The target is a c-type cytochrome from Devosia sp. SL43.

Target sequence: MKAWILAIALLAAITGPAASQDRAGDEIYRDYCSACHAPANVMVNSPKAGVARDWNTRLARGLPALLKSAIEGFEAMPPKGLCEDCSDEELEAAIRFMAGLSD

Starting antibody Fv, with heavy (HC) and light (LC) chains each numbered sequentially: VH: QVQLQQSGAEVKKPGESLKISCKGSGYRTRGNFVGWVRQMPGKGLEWMGIILPPPSDTRYSPSFQGQVTISADKSISTAYMQWSSLKASDTAMYYCAREQDGYDYDYDEDDDAEVLIWGQGTMVTVSS VL: DIQMTQSPSTLSASVGDRVTITCRASQSIGPQVAWYQQKPGKAPKLLIYQSDILESGVPSRFSGSESGTEFTLTISSLQPDDFATYYCQQTGSGTSTFGQGTKLEIK

This is the structural model for those sequences.
């Protein structure tokens, strides 16, 4: 008799991960953000990583507003800081790193 | 002392075109920013503009927007400034400045190396 | 459209003197001000960025500070090598601008 072999199966497997491979905020900063956001870039108007005075006013708007600006681009900052494969979470981690915020 | 290499002095007439270059050694995977500064004879420094790593984003001082074109060729680590039609008022020394190769981008890291290096300047003289 | 008004235009001082050069921004720009030294016939050299951070290799007698829209470069004990023209540069608002420069002459 035919059985329920179905079992199966299941298996399988699966799974493709999404790309929620979480690159750390300092890694995203180093690879994509630092050309403009390193404190020593004296040629570009941008808030500089680790310089609290650059971030305090911006943080008053809240992290969601900063993340929206990073995703869409803002003034001289290109969308996603040119990180085309960065997730929203990775971009937020980079912003937290540059602004000196804890996880 | 490492310096960027700028192209040689130019003597031109009004209306002629010109392209000057700024070349450094070393490559970064993302490329390097290059800024440009003008200094008219006996005058101070003027920020002209900057080209950022690819996709090449170029920003100009309002005084120079539409007056010059800044560009780069990453494959040979060279940035350019170009005039389509020179004026006598373009007579000046032109400096480029670039981040040092091998500079550490971590904001908390030790900054032993100079972060900004300069070319020797290109003198451009435009006279009839 | 930020102006950086630098003063004095010329400053004469003796070796060992403490000297101060000031730039005033035409509006609030935050801390992104750099200071440069330029000797005759040479490219500018970055001394200080972010108002008070010394570039590598710059002697510790150089320092910078900020109060409101006023930015100050100080040389605590002037040396013969410090004869030069000094410029401030802002990148805190809009595109960058330089001050007009201060020529430091050693008596």
């Amino acid at each position: 008799m035919k059985a329920w072999i179905l079992a199966i199966a299941l298996l399988a497997a699966i799974t493709g991960p999404a790309a929620s491979q979480d690159r750390a905020g300092d890694e995203i900063y180093r690879d994509y953000c630092s050309a403009c956001h390193a404190p020593a870039n004296v040629m570009v108007n941008s808030p500089k990583a680790g310089v609290a005075r650059d971030w305090n006013t911006r943080l008053a708007r809240g992290l969601p507003a900063l993340l929206k600006s990073a995703i869409e681009g803002f003034e001289a900052m290109p969308p996603k800081g040119l990180c085309e494969d960065c997730s929203d979470e990775e971009l937020e981690a980079a912003i937290r790193f540059m602004a000196g915020l804890s996880d | 002392q490492v310096q960027l290499q700028q192209s040689g002095a130019e003597v031109k007439k009004p209306g002629e075109s010109l392209k000057i270059s700024c070349k450094g050694s070393g490559y970064r995977t993302r490329g390097n920013f290059v800024g440009w500064v003008r200094q008219m004879p006996g005058k101070g420094l003027e920020w002209m503009g900057i080209i950022l790593p690819p996709p090449s984003d170029t920003r100009y001082s309002p005084s120079f927007q539409g007056q010059v074109t800044i560009s780069a060729d990453k494959s040979i680590s060279t940035a350019y400034m170009q005039w389509s039609s020179l004026k006598a008022s373009d007579t000046a020394m032109y400096y480029c400045a670039r981040e040092q190769d091998g500079y550490d981008y971590d904001y908390d890291e030790d900054d032993d190396a100079e972060v900004l290096i300069w070319g020797q300047g290109t003198m451009v003289t435009v006279s009839s | 459209d930020i102006q950086m008004t630098q003063s004095p235009s010329t400053l004469s001082a003796s070796v060992g003197d403490r000297v101060t050069i000031t730039c005033r921004a035409s509006q609030s720009i935050g801390p992104q001000v750099a200071w440069y030294q330029q000797k005759p016939g040479k490219a500018p050299k970055l001394l200080i960025y972010q108002s008070d951070i010394l570039e590598s290799g710059v002697p510790s007698r150089f320092s910078g500070s900020e109060s409101g829209t006023e930015f100050t470069l100080t040389i605590s004990s002037l040396q013969p090598d410090d004869f030069a023209t000094y410029y401030c540069q802002q990148t805190g608002s809009g595109t960058s601008t330089f001050g007009q420069g201060t020529k430091l002459e050693i008596k």

None of these binders has been made or assayed, so every structure and binding effect is a prediction.

## Variant 1: HC Y107D, LC Q32S

With Y107D in CDR-H3 and Q32S in CDR-L1, the design ranks worse than the start, which remains the current lead. HC Y107 originally rests against target P39, A49, G50 and F97, while LC Q32 lies against target K48 and hydrogen-bonds to D54 and the S46 backbone. The variant cannot be placed reliably, so its contacts are unknown. Both shorter side chains probably give up interactions, and either could be responsible.

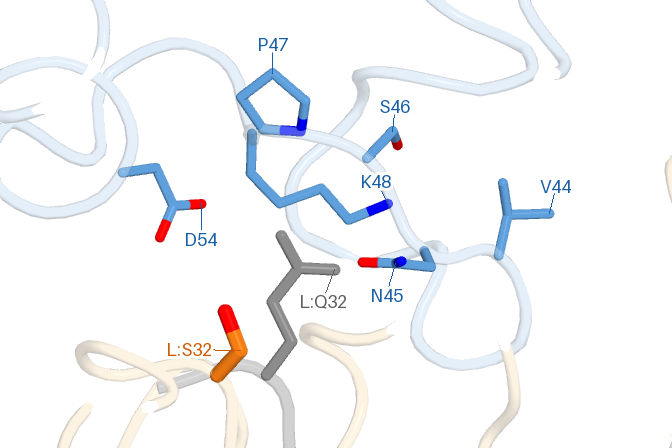
LC Q32S near target S46, K48 and D54, with the old side chain gray, the new one orange and the target's residues blue. These views use one predicted model apiece and draw its polar contacts as dashes; the description keeps to bonds found in a majority of the models.

## Variant 2: HC Y105H, LC P31K

Combining Y105H in CDR-H3 with P31K in CDR-L1 sharply decreases predicted affinity. HC Y105 starts against target S34 and A38, and LC P31 against target R53. Lysine could repel that arginine and loosen a loop that proline stiffens, but the model finds no dependable binding arrangement, and the histidine may also contribute.

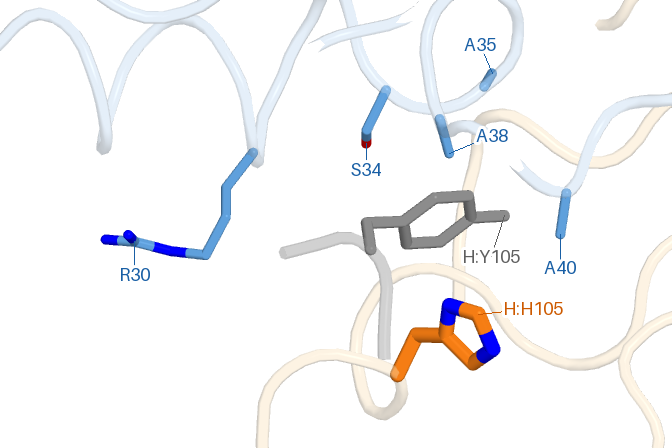
HC Y105H superposed on the earlier pose, near target S34 and A38.

## Variant 3: LC G94N, LC T95P

The neighbouring CDR-L3 replacements G94N and T95P rank better, and both enter the current lead. LC N94 only grazes target N45, as the glycine did, and LC position 95 makes no lasting contact with either side chain. Elsewhere, LC Y49 loses its packing against target V42. These contacts do not explain the gain, though removing a glycine and adding a proline might stiffen the loop in a useful shape.

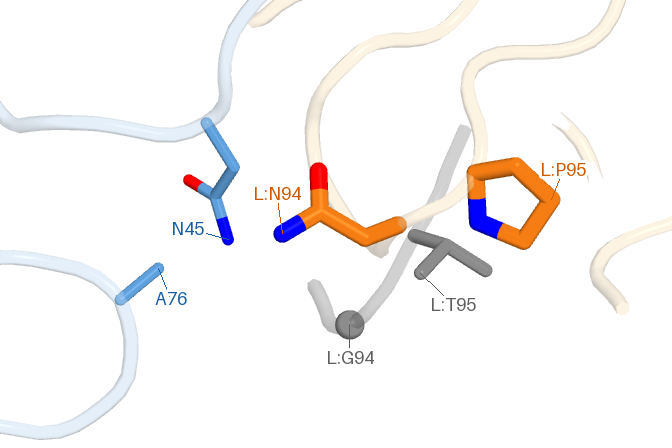
LC G94N and T95P with target N45 and A76.

## Variant 4: HC T29R, HC P54E

Predicted affinity is essentially unchanged by T29R in CDR-H1 with P54E in CDR-H2, and neither is kept. Neither position holds on to the target before or after, so the new charges apparently find no partner in this pose.

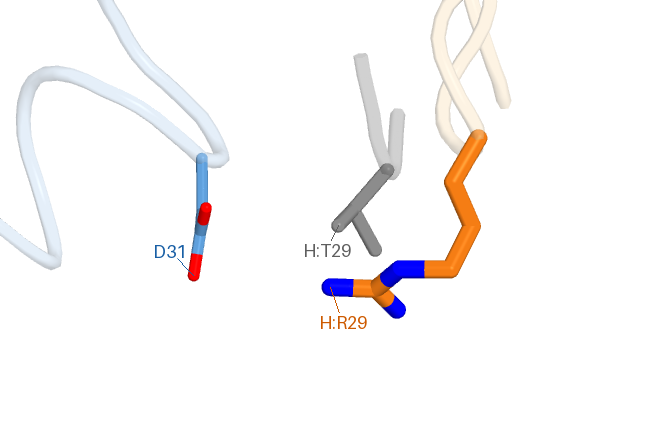
HC T29R with target D31.

## Variant 5: HC Y105D, LC T91S

Y105D in CDR-H3 with T91S in CDR-L3 ranks about level with the current lead, which stands. HC Y105 by now lies against target Y29, a contact that aspartate gives up. LC T91 packs against target V42 and M43, whereas serine, a methyl group smaller, only brushes V42, V44 and N45. Neither patch of packing seems essential.

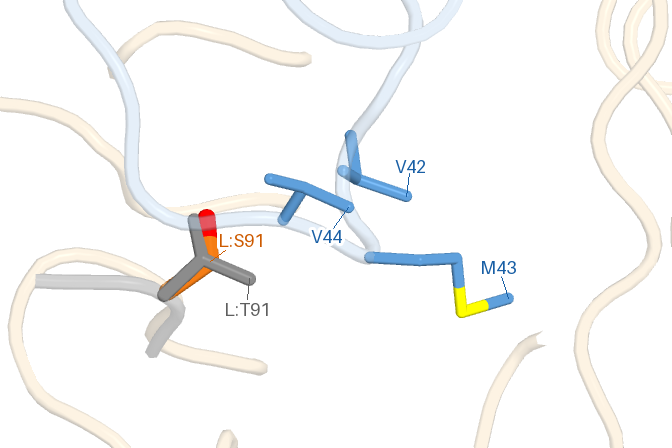
LC T91S beside target V42, M43 and V44.

## Variant 6: HC G31H, HC E109D

With G31H in CDR-H1 and E109D in CDR-H3, the design is about as likely to bind, by the model, and the pair is dropped. HC H31 skims target D31 and A35, where glycine had no stable contact, and neither acid at HC position 109 engages the target. LC T91 loses its packing against target V42 without evident cost.

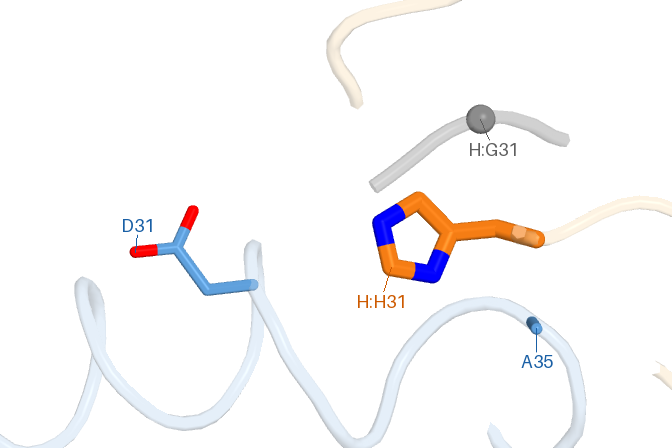
HC G31H near target D31 and A35.

## Variant 7: HC G31H, HC V115R

Pairing G31H with V115R in CDR-H3 also leaves the ranking about where it was, and the current lead stays. The histidine lightly touches target S34 and A35. HC R115 leans on target A40 as the valine did, perhaps because arginine's aliphatic stem can supply a similar nonpolar surface.

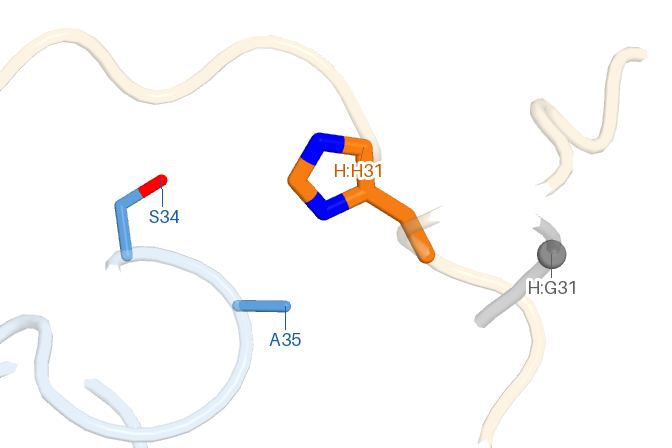
HC G31H near target S34 and A35, with the old binder superposed on the new pose.

## Variant 8: HC G31H

On its own, G31H makes no real difference to predicted affinity and is not retained. This time the histidine, like the glycine, has no persistent target contact. Across its appearances, the ring seems to sit at the rim of the interface without burying useful surface.

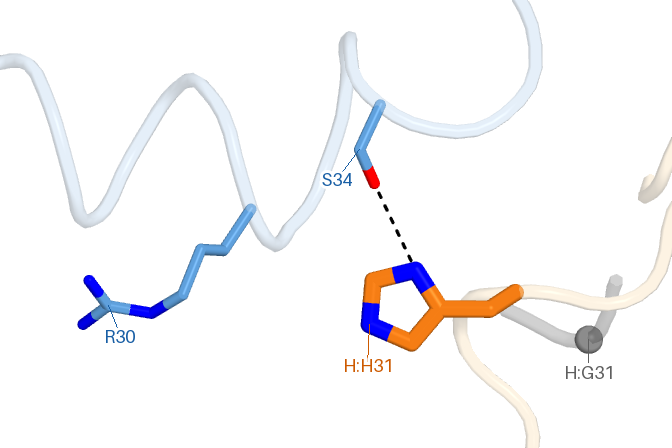
HC G31H with target R30 and S34, the old binder overlaid on the new pose.

## Variant 9: HC Y105N, HC D106M

The adjacent CDR-H3 replacements Y105N and D106M rank much like the current lead and are set aside. HC position 105 trades its packing against target Y29 for a glancing contact with F97. HC D106 meets only target F97, while methionine spreads across Y29, A49 and F97. A flexible nonpolar side chain suits that patch, so a gain may offset a loss, or the patch may simply matter little.

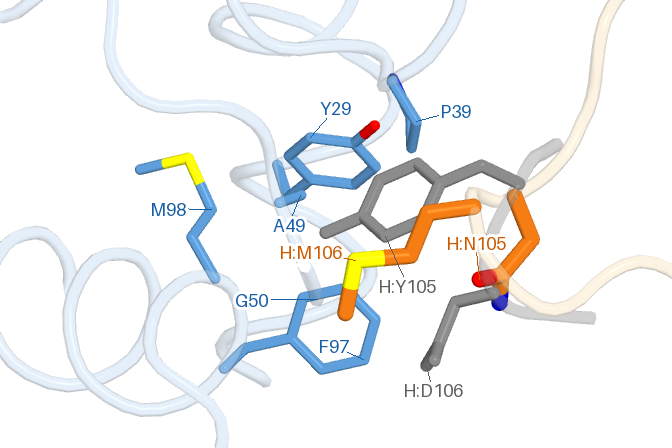
HC Y105N and D106M near target Y29, A49 and F97, with the old binder superposed on the new pose.

## Variant 10: HC R28T, LC T91S

Predicted affinity holds steady with R28T in CDR-H1 and T91S in CDR-L3, and neither is carried forward. Threonine loses the hydrogen bond from HC R28 to the backbone of target R30, and nearby HC R30 comes away from target Y32. LC S91 again gives up packing against target V42 and M43. These contacts appear dispensable here.

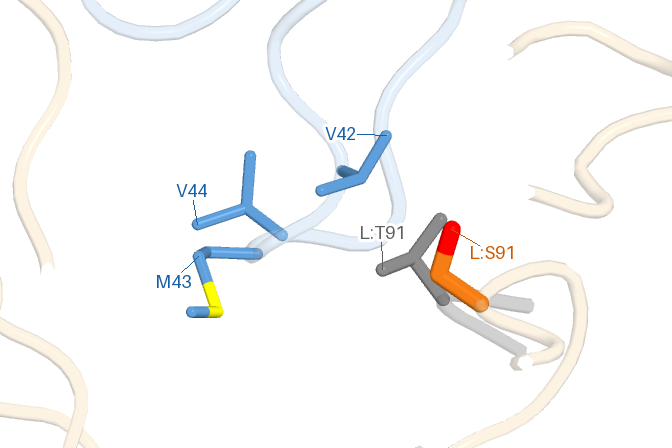
LC T91S with target V42, M43 and V44.

## Variant 11: HC E109D

E109D alone ranks about the same, leaving the current lead in place. The replacement keeps the charge and removes one methylene at a CDR-H3 position that has no regular contact with the target in either form.

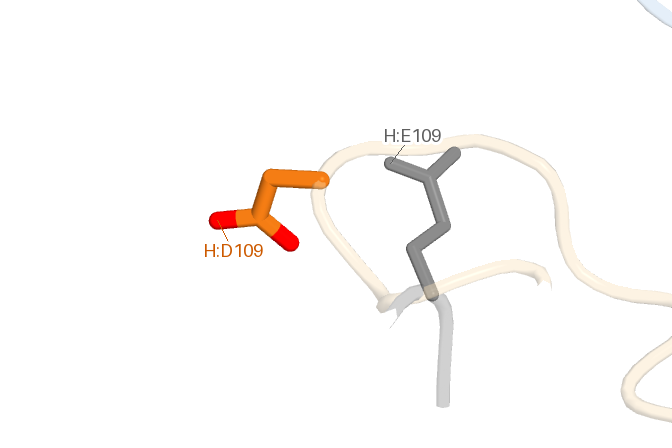
HC E109D, with the old binder overlaid on the new pose and no target residue near enough to draw.

## Variant 12: HC A113N

A113N in CDR-H3 leaves the modelled likelihood of binding much as it was and is not adopted. Neither alanine nor asparagine settles against the target. LC A34 loses its packing against target V42, a change the interface seems to tolerate.

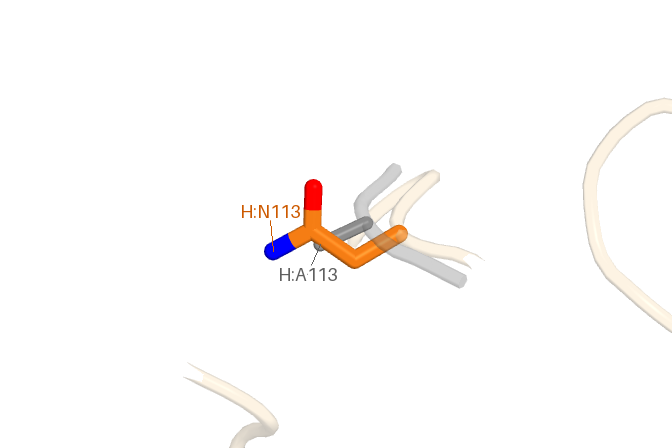
HC A113N, with no target residue close enough to show.

## Variant 13: HC E99L

Predicted affinity increases with E99L in CDR-H3, and this variant becomes the current lead. The glutamate only skirts target S34 and A35, whereas leucine packs against A35 and A40. Alanine side chains offer nothing to compensate a carboxylate for lost water, so a hydrophobic residue is plausibly the better match.

The pose also shifts. HC E114 gains packing against target A38, LC Q32 against target D54, and LC N94 against target N45. In exchange, HC P55 leaves target L82, HC V115 leaves target A40, and LC T91 leaves target M43. The benefit may come partly from this resettling.

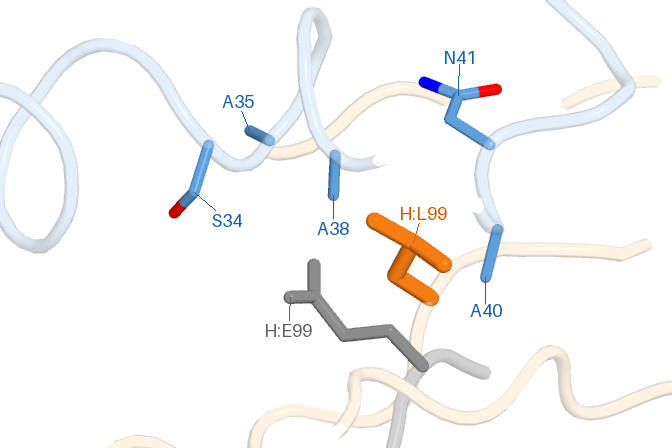
HC E99L among target S34, A35, A38, A40 and N41.

## Variant 14: LC A34W, LC Y49M

A34W in CDR-L1 with the framework replacement Y49M ranks far worse and is discarded. LC A34 touches only target V42, while tryptophan presses against P39 through V42 and K48. LC M49 preserves the tyrosine's contacts with target P39 and A40.

New interactions appear, including a salt bridge from LC D52 to target R53. However, HC W118 loses target M43, LC Q32 loses target K48, and LC T91 loses the hydrogen bond it now makes to the target V42 backbone. The bulky indole may unseat this target loop despite touching more of it, although the two replacements are not tested separately.

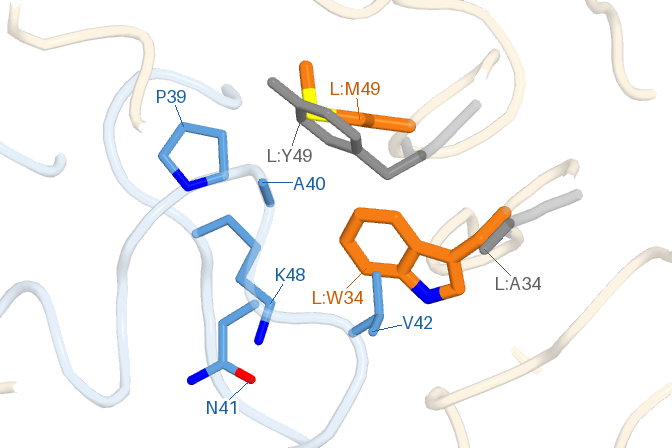
LC A34W and Y49M beside target P39 through V42 and K48.

## Variant 15: LC Q89L, LC G92S

By the model, Q89L and G92S in CDR-L3 make the design much less likely to bind, so the current lead stays. LC Q89 hydrogen-bonds to the backbone of target V42, which leucine's side chain cannot do, and L89 makes only faint contact with target V42 and M43. LC position 92 gains a backbone hydrogen bond to target N45.

Packing is redistributed too: target M43 gains HC W47 but loses HC W118, and LC T91 again loses its hydrogen bond. Depriving the target backbone of its glutamine partner is a likely cause, though the serine may share the blame.

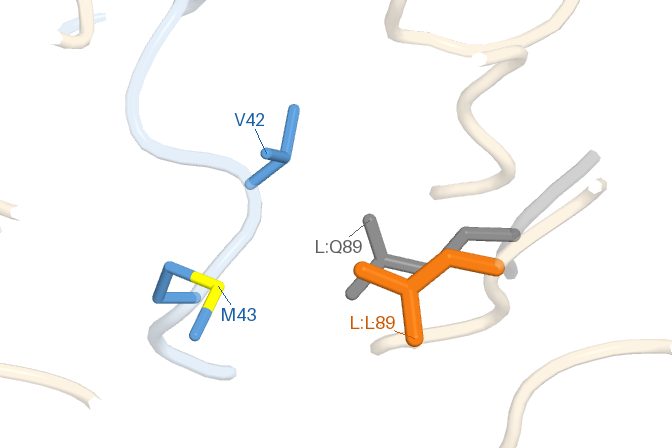
LC Q89L next to target V42 and M43.

## Variant 16: LC Q32W

The single CDR-L1 replacement Q32W greatly decreases predicted affinity and is rejected. Tryptophan still lies against target K48 and D54, but the glutamine's hydrogen bonds to D54 and the S46 backbone are gone. LC T91 also loses its bond to target V42 and its packing against V44 and N45. This site appears to need an amide with glutamine's reach, which would also fit the earlier setback involving serine.

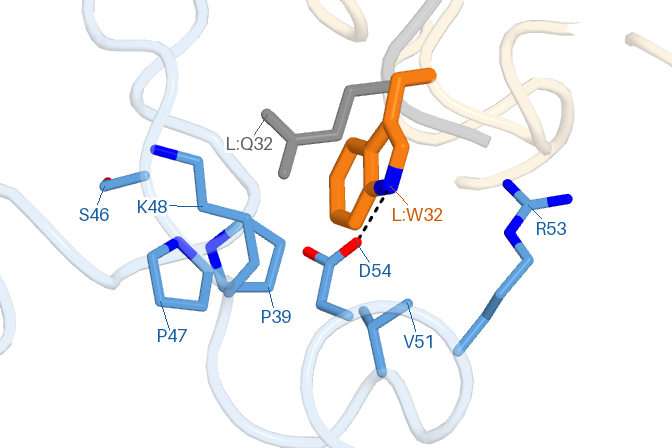
LC Q32W near target S46, K48 and D54.

## Variant 17: HC T29R, HC F33V

T29R and F33V together in CDR-H1 rank better, and both join the current lead. Where threonine had no stable contact, HC R29 hydrogen-bonds to target S34 and rests on A35. HC F33 lay against target N41 and M43, while the smaller valine meets A35 and V44. HC R30 gains a backbone-to-backbone hydrogen bond with target D31, HC L99 exchanges target A35 for A38, and LC Q89 adds packing against target V42.

T29R found no partner in variant 4, so the valine or the intervening pose shift may bring it within reach. Neither replacement can be credited alone.

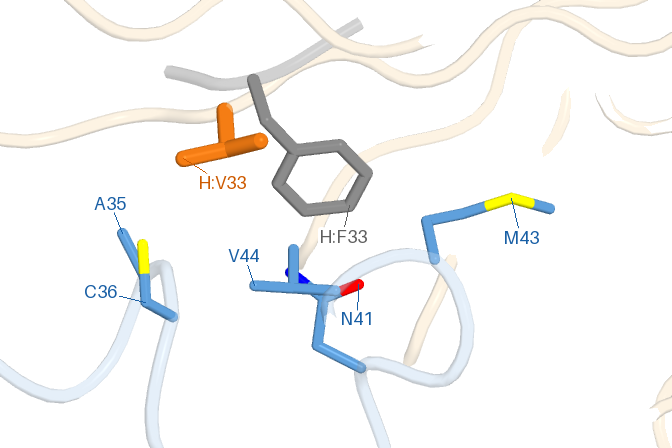
HC F33V among target A35, N41, M43 and V44.

## Variant 18: LC T91S

T91S by itself leaves predicted affinity about the same and is not kept. LC T91 hydrogen-bonds to the target V42 backbone and packs against V42, V44 and N45, all of which serine merely brushes. LC Q89 also loses its packing against target V42. This tolerance suggests that losing the threonine's contacts does not by itself explain the large drops in variants 14 to 16.

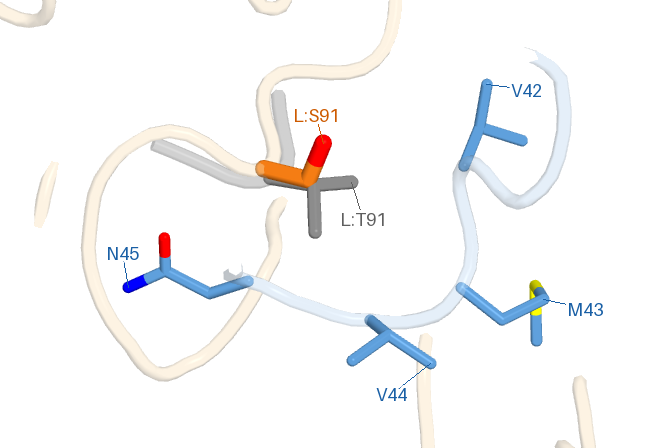
LC T91S beside target V42 through N45.

## The final design

The best design is variant 17, which ranks far better than the start and carries HC T29R, F33V and E99L with LC G94N and T95P.

Final sequence: VH: QVQLQQSGAEVKKPGESLKISCKGSGYRRRGNVVGWVRQMPGKGLEWMGIILPPPSDTRYSPSFQGQVTISADKSISTAYMQWSSLKASDTAMYYCARLQDGYDYDYDEDDDAEVLIWGQGTMVTVSS VL: DIQMTQSPSTLSASVGDRVTITCRASQSIGPQVAWYQQKPGKAPKLLIYQSDILESGVPSRFSGSESGTEFTLTISSLQPDDFATYYCQQTGSNPSTFGQGTKLEIK

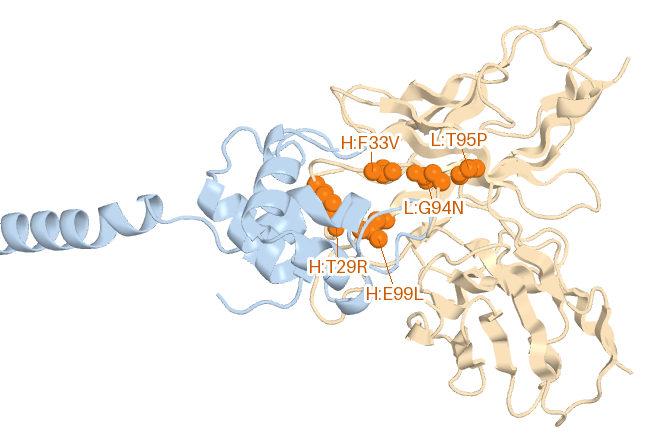
The final complex, with the target pale blue, the binder pale orange and side chains that differ from the start as orange spheres.

## What this target wants

The predictions favor a binder that cradles the target loop around V42 and M43 between its two chains. Target M43 takes nonpolar neighbours, HC V37, I50, A97 and W118, while target V42 sits against LC L46 and the small LC A34. Polar groups complete the fit, with LC Q89 bonding to the target V42 backbone and LC Q32 to target D54 and the S46 backbone. LC Q50 also bonds to target D54, and LC E66 pairs with target R53, though neither is varied.

Near target A35 and A38, the model prefers leucine to glutamate at HC 99, and favors arginine at HC 29 together with a compact valine at HC 33. It also favors LC N94 and P95 as a pair. The replacements tried at HC 31, 109, 113 and 115 offer little, and LC 91 accepts serine.

The predictions argue most directly against exchanging the hydrogen bonds of LC Q32 for aromatic bulk. From paired replacements, they also caution against a large residue at LC 34, a nonpolar one at LC 89, lysine at LC 31 and aspartate at HC 107. Extra contacts seem to help only while the central target loop stays seated with its glutamine partners in place.